# Editing a nanobody against a FERM domain-containing protein

The target is a FERM domain-containing protein from Euteleostomi: MPNVLKVYLENGQTKAFRFESSTTVKDIVLTLQEKLSIRSIAHFALVLEEQYNLAKIHLLHEEELIAQVVQKRDSHDYRCLFRVCFVPRDPLDLLQEDPVAFEYLYLQVTLGLGEIMV

The starting nanobody, numbered sequentially like the target, is: QVQLQESGGGLVQAGDSLRLSCAASGRTDSIFVMGWFRQAPGKEREFVAGIAWIGGLTHYADFVKGRFTISRDNVKNTVYLQMNSLKPEDTAVYYCAAVLLRGGSRIPGVIRYWGQGTQVTVSS

A model of the two together, with the target as the first chain:
């Protein structure tokens, strides 16, 4: 409970991060980059997903303090997700540049439910 | 614009096999993932299997691992779901899905196209 952020990954795992008053969103992203062996964080972001309206996703800015993000919100109302948010135009480029990020994107979009019915 | 056409559904006995096909047409060069979902009466639509169009990564829901195999034919722009050892609980409408990445910009710029569905009924 005290000073722990749970981050949901699109591969079905969760990671718990202890944080201090000075910990930023970027600090968490860089830690995840190292743990997941991602070559570049440029494709990724932390987002907050509303538990009662899954279409509502809030992109967190890298300089935001984690303590402030969690202080303003009830954890039962939101999940923090680590997602690919900046997708290259040609997915082959991502596969060649960062195969781990490619697989992450693949799982992220494959496991998504209830998306746009066109 | 992608159109998806499923085929191969039907009525079978428990223990039988079926092979579903889904042919994609239109702007297929932008497809990132194709896959199968199913929906039984009174239940939510659920993921069955998926395959990346480039690289060939596959993923299966836990309930179908070992019984179903997804594959693709790049020349025909078609994905297949080989369903073996079918059980009555596999009865559902099976939907083909194609996932495209919109423009190389941010998610949720991901677009999913759905087929009309094909009925699979497994009797005991």
């Amino acid at each position: 409970m005290p000073n722990v952020l749970k981050v949901y990954l699109e591969n079905g795992q969760t990671k718990a991060f202890r944080f201090e008053s000075s910990t930023t969103v970027k600090d968490i992203v860089l830690t995840l980059q190292e743990k997941l062996s991602i070559r570049s964080i440029a494709h990724f972001a932390l987002v907050l997903e509303e538990q009662y309206n899954l279409a509502k996703i809030h992109l967190l800015h890298e300089e935001e303090l984690i303590a402030q993000v969690v202080q303003k919100r009830d954890s039962h109302d939101y999940r923090c997700l680590f997602r690919v948010c900046f997708v290259p135009r040609d997915p082959l480029d991502l596969l060649q540049e960062d195969p781990v990020a490619f697989e992450y994107l693949y799982l992220q979009v494959t496991l998504g439910l209830g998306e746009i019915m066109v | 614009q992608v159109q998806l056409q499923e085929s191969g559904g039907g009525l079978v006995q428990a223990g039988d096999s079926l092979r579903l096909s889904c042919a994609a047409s239109g702007r297929t060069d932008s497809i990132f993932v194709m896959g199968w979902f199913r929906q039984a009466p009174g239940k939510e639509r659920e993921f069955v299997a998926g395959i990346a169009w480039i690289g060939g990564l596959t993923h299966y829901a836990d309930f179908v691992k070992g019984r179903f195999t997804i594959s693709r034919d790049n020349v025909k722009n078609t994905v297949y779901l080989q369903m073996n050892s079918l059980k009555p609980e596999d009865t559902a409408v099976y939907y083909c899905a194609a996932v495209l990445l919109r423009g190389g910009s941010r998610i949720p710029g991901v677009i999913r196209y759905w087929g009309q569905g094909t009925q699979v009924t497994v009797s005991s």

Nothing here was measured: every structure and outcome is a computed prediction.

1. Is the nanobody a worse binder after T58N + L101D + R106S than the parent sequence, meaning the best design so far? Yes, it is predicted to bind far worse, and the edits are dropped. L101 in CDR3 packs against the target's L105, while T58 and R106 only graze the target. The variant has no reliable pose. Charge on a greasy contact is a plausible cause, but the edits cannot be separated.

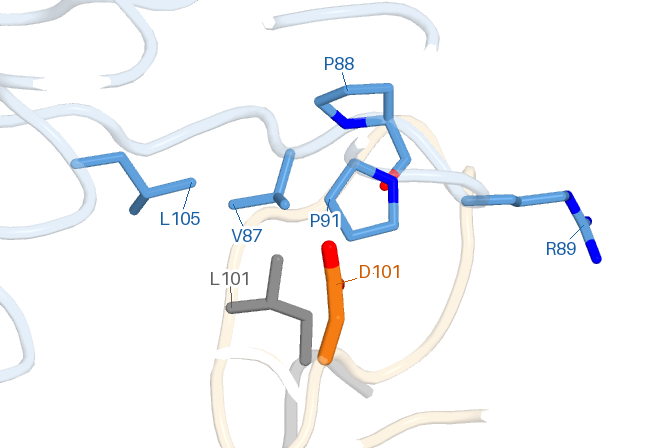
L101D, overlaid on the earlier pose near the target's P91 and L105, with the old side chain gray, the new one orange and target residues blue. These views use one predicted model apiece and draw its polar contacts as dashes; the text counts only contacts that most of the models share.

2. Rank G55P + G103D + R112M against the parent sequence: which binds more strongly? The parent, by a wide predicted margin, so it stays. Methionine cannot keep the salt bridge from R112 in CDR3 to the target's E115, or its hydrogen bond to the target's V109 backbone. Replacing the glycines may also restrict CDR2 and CDR3. With no dependable pose, any of these could be responsible.

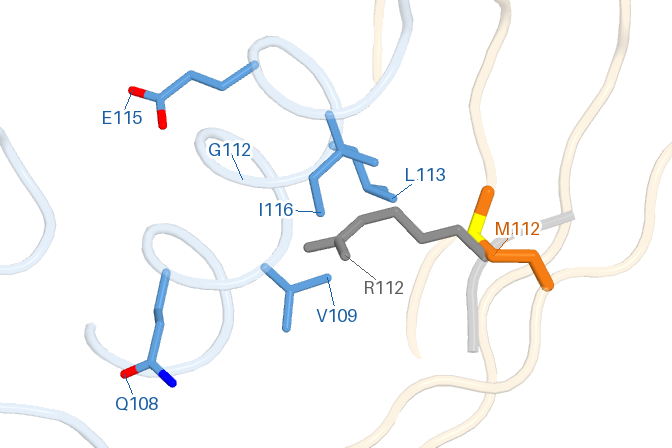
R112M beside the target's V109, L113 and E115.

3. Imagine changing only R106W. How would affinity compare? It is predicted to be roughly unchanged, and the edit is not kept. This CDR3 arginine skims the target's L59, C85 and F86, whereas tryptophan packs on L59 and C85. Elsewhere, the binder's A52 gains contact with the target's F102, and its L57 loses a backbone hydrogen bond to the target's Y106. Extra packing need not bring a net gain.

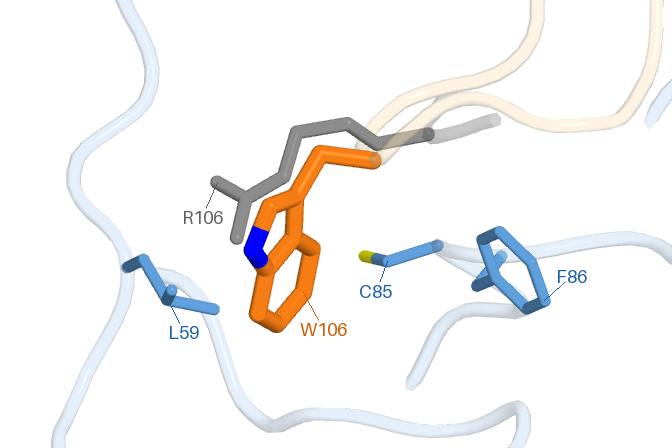
R106W with the target's L59, C85 and F86.

4. Does G50R make a worse binder? Yes, predicted binding weakens, and the parent stands. G50 in CDR2 hydrogen-bonds through its backbone to the target's Y106. Arginine bonds to and packs on both Y106 and nearby T110, but the binder's H59 loses its bond to Y106, and its F47 and L57 lose packing on the target's T110 and F102, respectively. The long side chain seems to disturb its neighbours.

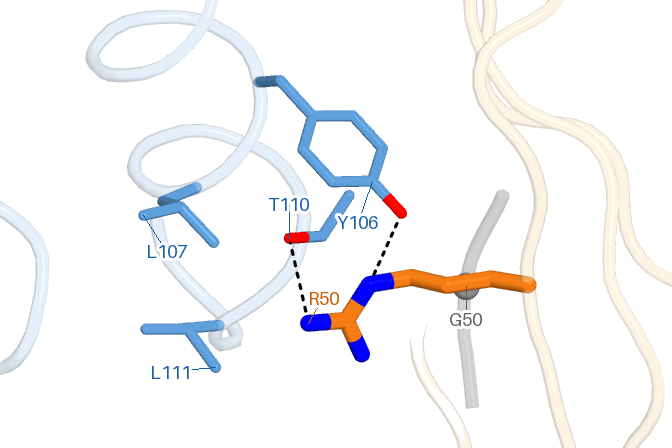
G50R next to the target's Y106 and T110.

5. Which binds more strongly, the H59Q variant or the parent sequence? The parent is predicted to be far stronger and is retained. H59 in CDR2 packs on the target's Y106 and L107, and its backbone bonds to Y106. Glutamine yields no convincing pose. It has the same backbone, so the flat histidine ring is probably what matters.

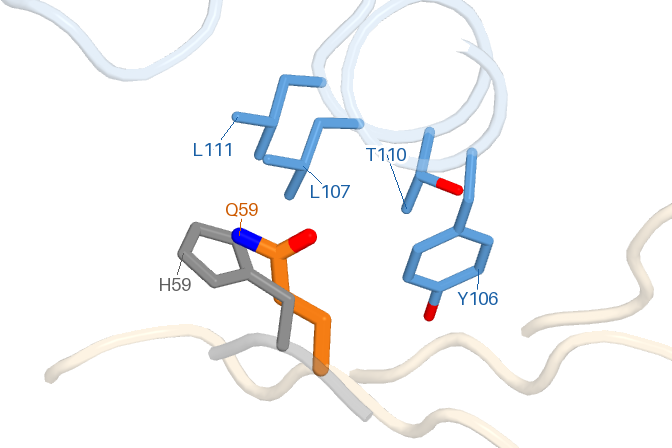
H59Q near the target's Y106 and L107.

6. Suppose the only difference is V33I. What happens to affinity? It is predicted to fall, so valine stays. V33 in CDR1 rests against the target's Y106, and with isoleucine the complex cannot be placed with confidence. The edit adds just one carbon and remains hydrophobic, which suggests there is little spare room.

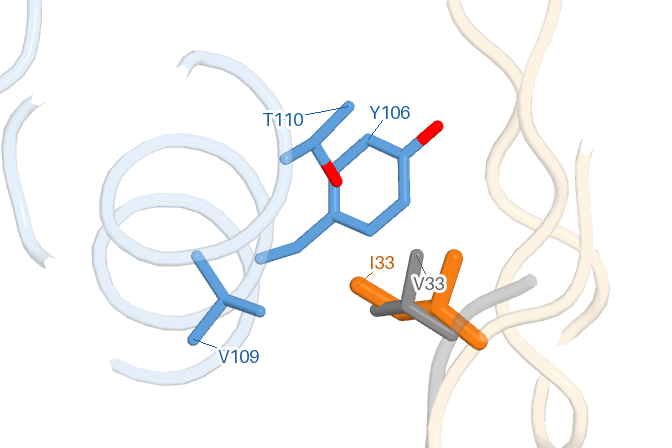
V33I with the target's Y106, V109 and T110.

7. Is binding worse after A52Y? Yes, the prediction is far worse, and the edit is discarded. The small methyl group of A52 in CDR2 packs on the target's Y106. Tyrosine leaves the pose uncertain, probably because a large ring cannot fit where alanine already reaches the target.

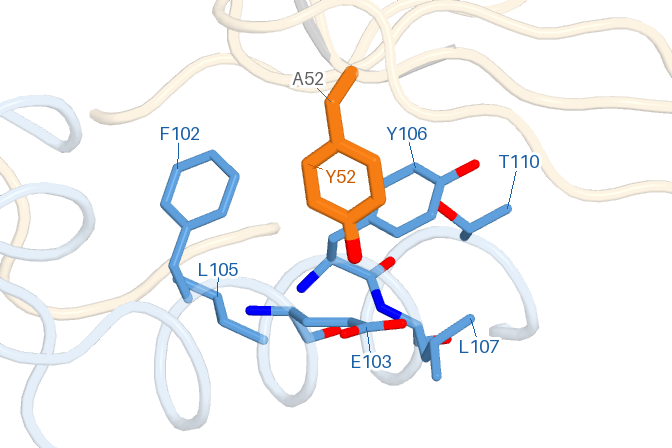
A52Y, overlaid on the earlier pose, near the target's F102 and Y106.

8. How does G104N rank against the parent sequence? They look equivalent in the prediction, so the parent remains. Glycine and asparagine at this CDR3 position both just brush the target's V87. The binder's L57 again loses its backbone bond to the target's Y106, with no evident overall cost.

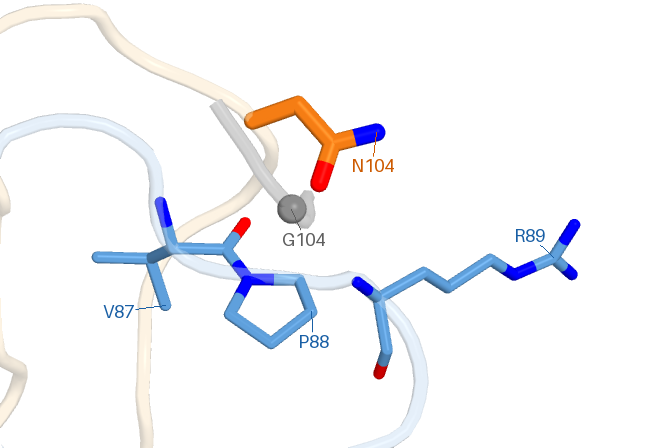
G104N beside the target's V87, P88 and R89.

9. Picture G104I instead. How would its affinity compare? It is predicted to be lower than the parent's, and glycine is kept. Isoleucine also only brushes the target's V87. The changes elsewhere match those in step 3, which was neutral, so contacts do not explain the drop. Perhaps the loop accepts backbone shapes open to glycine and asparagine but awkward for a branched residue.

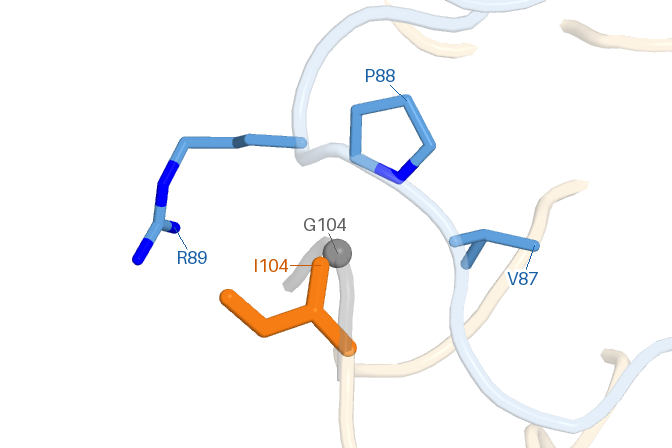
G104I beside the target's V87, P88 and R89.

10. Does I111T leave the nanobody a worse binder? No, it is predicted to bind better and becomes the parent sequence. I111 in CDR3 grazes the target's V118, and threonine makes no lasting contact. However, the binder's R106 gains a backbone-to-backbone hydrogen bond with the target's F86, while its L57 loses the bond to the target's Y106. The benefit may be indirect, through the way CDR3 settles.

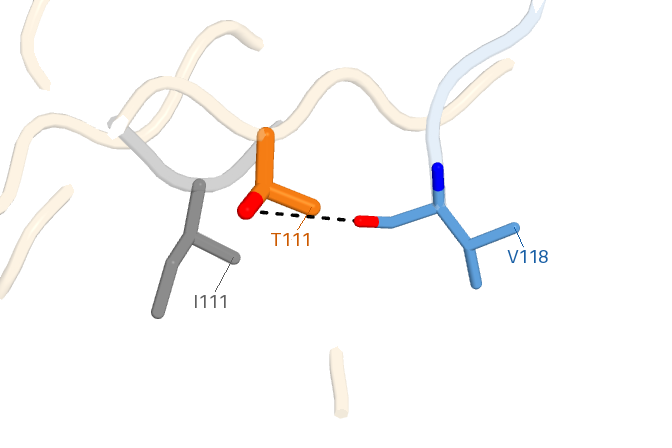
I111T near the target's V118.

11. Which is stronger, G109I or the new parent sequence? Neither: predicted binding is about equal, and the edit is left behind. This CDR3 position has no steady contact with the target as glycine or as isoleucine, so the added hydrophobic surface apparently finds nothing there to pack against.

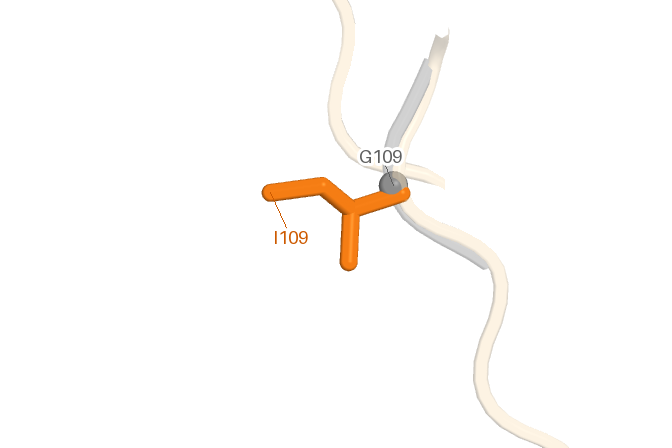
G109I, with no target residue close enough to draw.

12. Consider a version differing only by L101R. Where would its affinity lie? Far below the parent's, by prediction, so leucine stays. In this parent, L101 packs on the target's P91 and L105, while arginine gives no trustworthy pose. A nonpolar patch probably suits neither this charge nor the opposite one tried in step 1.

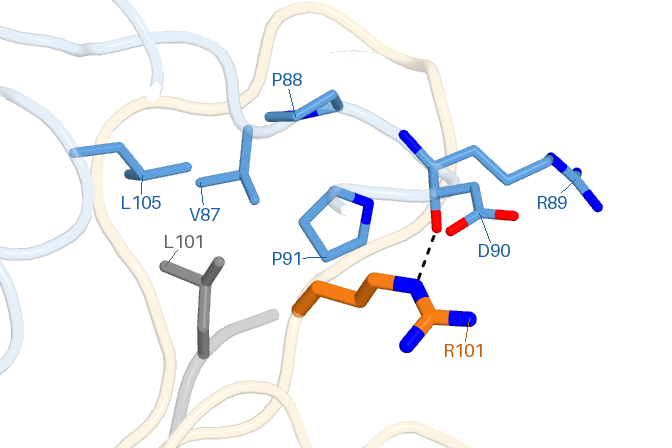
L101R with the target's R89, P91 and L105.

13. Is the binder worse after L57R + S105M + P108D? Yes, far worse in the prediction, and none is kept. L57 in CDR2 packs on the target's E103 and Y106. In CDR3, P108 packs on the target's V87, and S105 lies lightly against F86 and V87. No clear pose emerges. Charging two packing residues may be costly, though no edit is isolated.

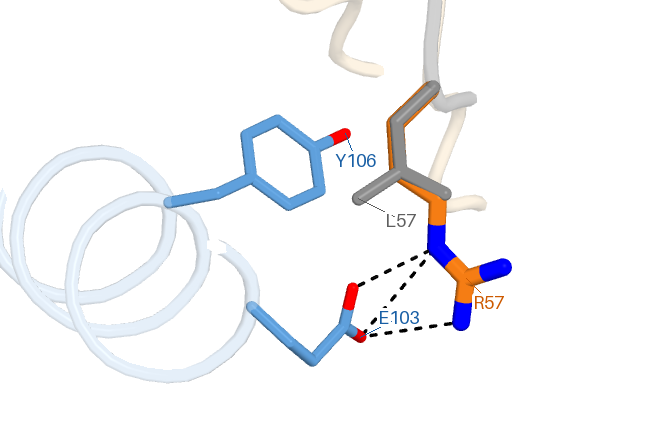
L57R beside the target's E103 and Y106.

14. Rank A52F + G103Q + R106L against the parent sequence: which leads? The parent is predicted to bind much more strongly and remains in place. A52 packs on the target's Y106, G103 skirts its V87 to R89, and R106 packs on its L59 and F86 and bonds to the F86 backbone. The variant has no settled pose. Step 7 makes the ring at position 52 a suspect, without clearing the other edits.

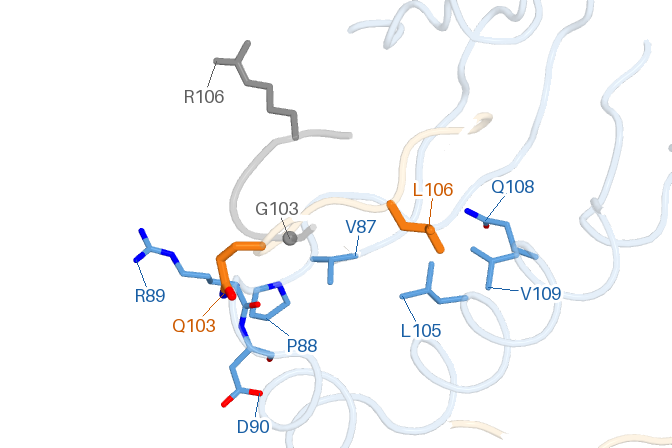
R106L and G103Q, overlaid on the earlier pose, with target residues including V87, P88 and R89.

15. Imagine G50S alone. How would affinity compare? It is predicted to be higher, and this becomes the parent sequence. Serine keeps the backbone bond to the target's Y106, adds a side-chain hydrogen bond to it, and packs on the target's Y106 and T110. The binder's L57 also regains its bond to Y106. A small hydroxyl seems to fit where the arginine of step 4 was disruptive.

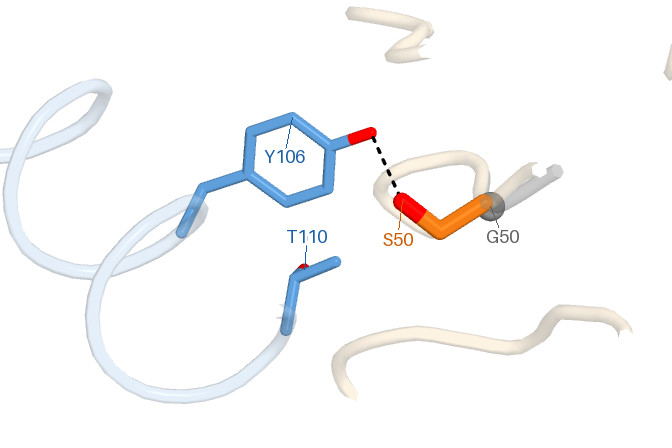
G50S with the target's Y106 and T110.

16. Is binding worse after I51L + R106A + R112N? No, it is predicted to improve, and all three pass into the parent sequence. Position 51 in CDR2 still only grazes the target's Y106. A106 keeps the backbone bond and packing with the target's F86, and the binder's I107 takes over packing on the target's L59. R112, by now only brushing the target, gives way to an asparagine that packs on the target's L113, as framework W114 now does too. The binder's V110 loses contact with the target's V109, and its L57 loses the Y106 bond. Better seating around the target's L113 may help, but no single edit can take the credit.

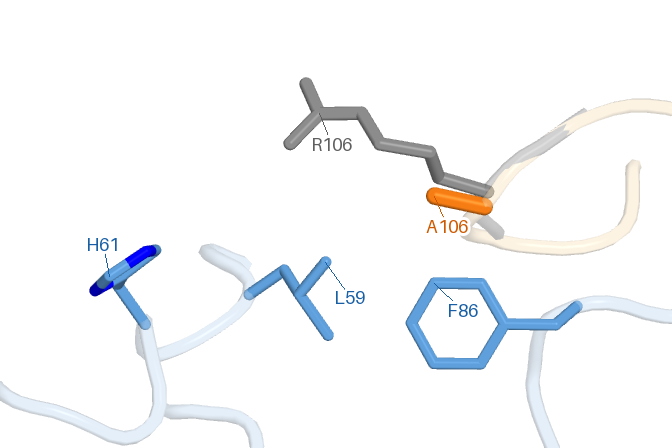
R106A near the target's L59, H61 and F86.

17. Which binds more strongly, S50R + L101P + S105R or the parent sequence? The parent, by a large predicted margin, so it stands. The edits replace the serine bonded to the target's Y106, the leucine on its P91 and L105, and a serine skimming its F86 and V87. The resulting pose is unreliable. Steps 4 and 12 point to positions 50 and 101, although their shares here are unknown.

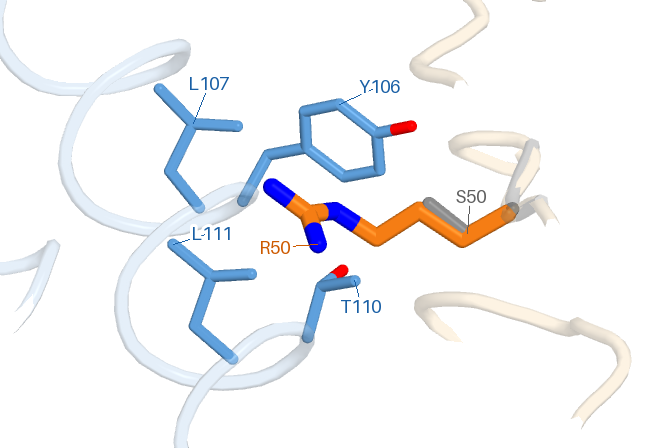
S50R, overlaid on the earlier pose, near the target's Y106 and T110.

18. Take a version with T58S + I107A + N112L. How would its affinity compare? It is predicted to be lower, and the edits are dropped. Position 58 still just grazes the target's Y106. A107 loses isoleucine's packing on the target's I57 and L59, and L112 scarcely reaches the target's L113. The binder's S50 and I54 gain contacts, while S50, H59 and L101 each lose some packing. The looser CDR3 contacts may explain the decline, but the edits are not tested separately.

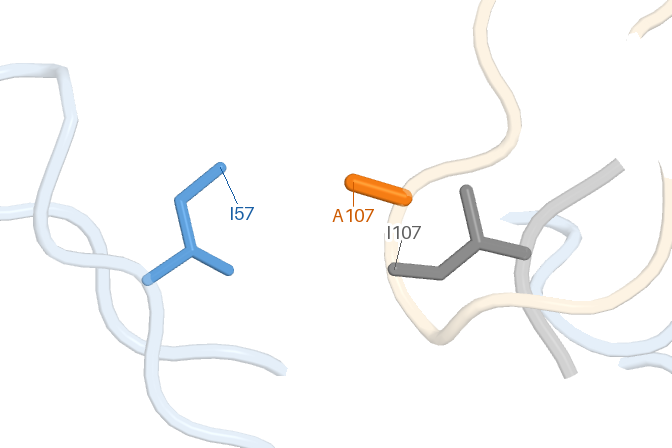
I107A near the target's I57, with the old binder overlaid on the new pose.

The best design comes from step 16. It carries G50S + I51L + R106A + I111T + R112N and is predicted to bind far better than the start, with a confidently modelled interface.

Its sequence is: QVQLQESGGGLVQAGDSLRLSCAASGRTDSIFVMGWFRQAPGKEREFVASLAWIGGLTHYADFVKGRFTISRDNVKNTVYLQMNSLKPEDTAVYYCAAVLLRGGSAIPGVTNYWGQGTQVTVSS

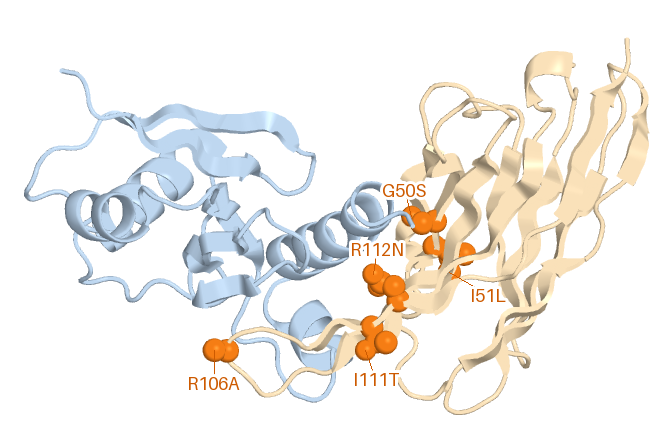
The whole final complex, with the target pale blue, the binder pale orange and side chains that differ from the start as orange spheres.

What does this target want from a binder? The predictions favor a close fit around its helical Y106, supplied by the binder's V33, A52, L57 and H59, with a small hydrogen-bonding serine at position 50. They also favor nonpolar cover nearby: the binder's F32 spans the target's P91, F102, L105, Y106 and V109, and its L101 sits on P91 and L105. The binder's F37, A97, V99, N112 and W114 gather around the target's L113.

Along the target's F86 and V87, the favored design uses backbone hydrogen bonds from the binder's A106 and G104, so large side chains seem unnecessary there. Its hydrophobic I107 covers the target's I57 and L59, and threonine is preferred to isoleucine at binder position 111.

On the binder, the predictions argue against extra bulk at 33 and 52, arginine at 50, glutamine at 59, charge at 101 and isoleucine at 104. New contacts are worth judging by what they displace, since several variants gain them without any predicted improvement.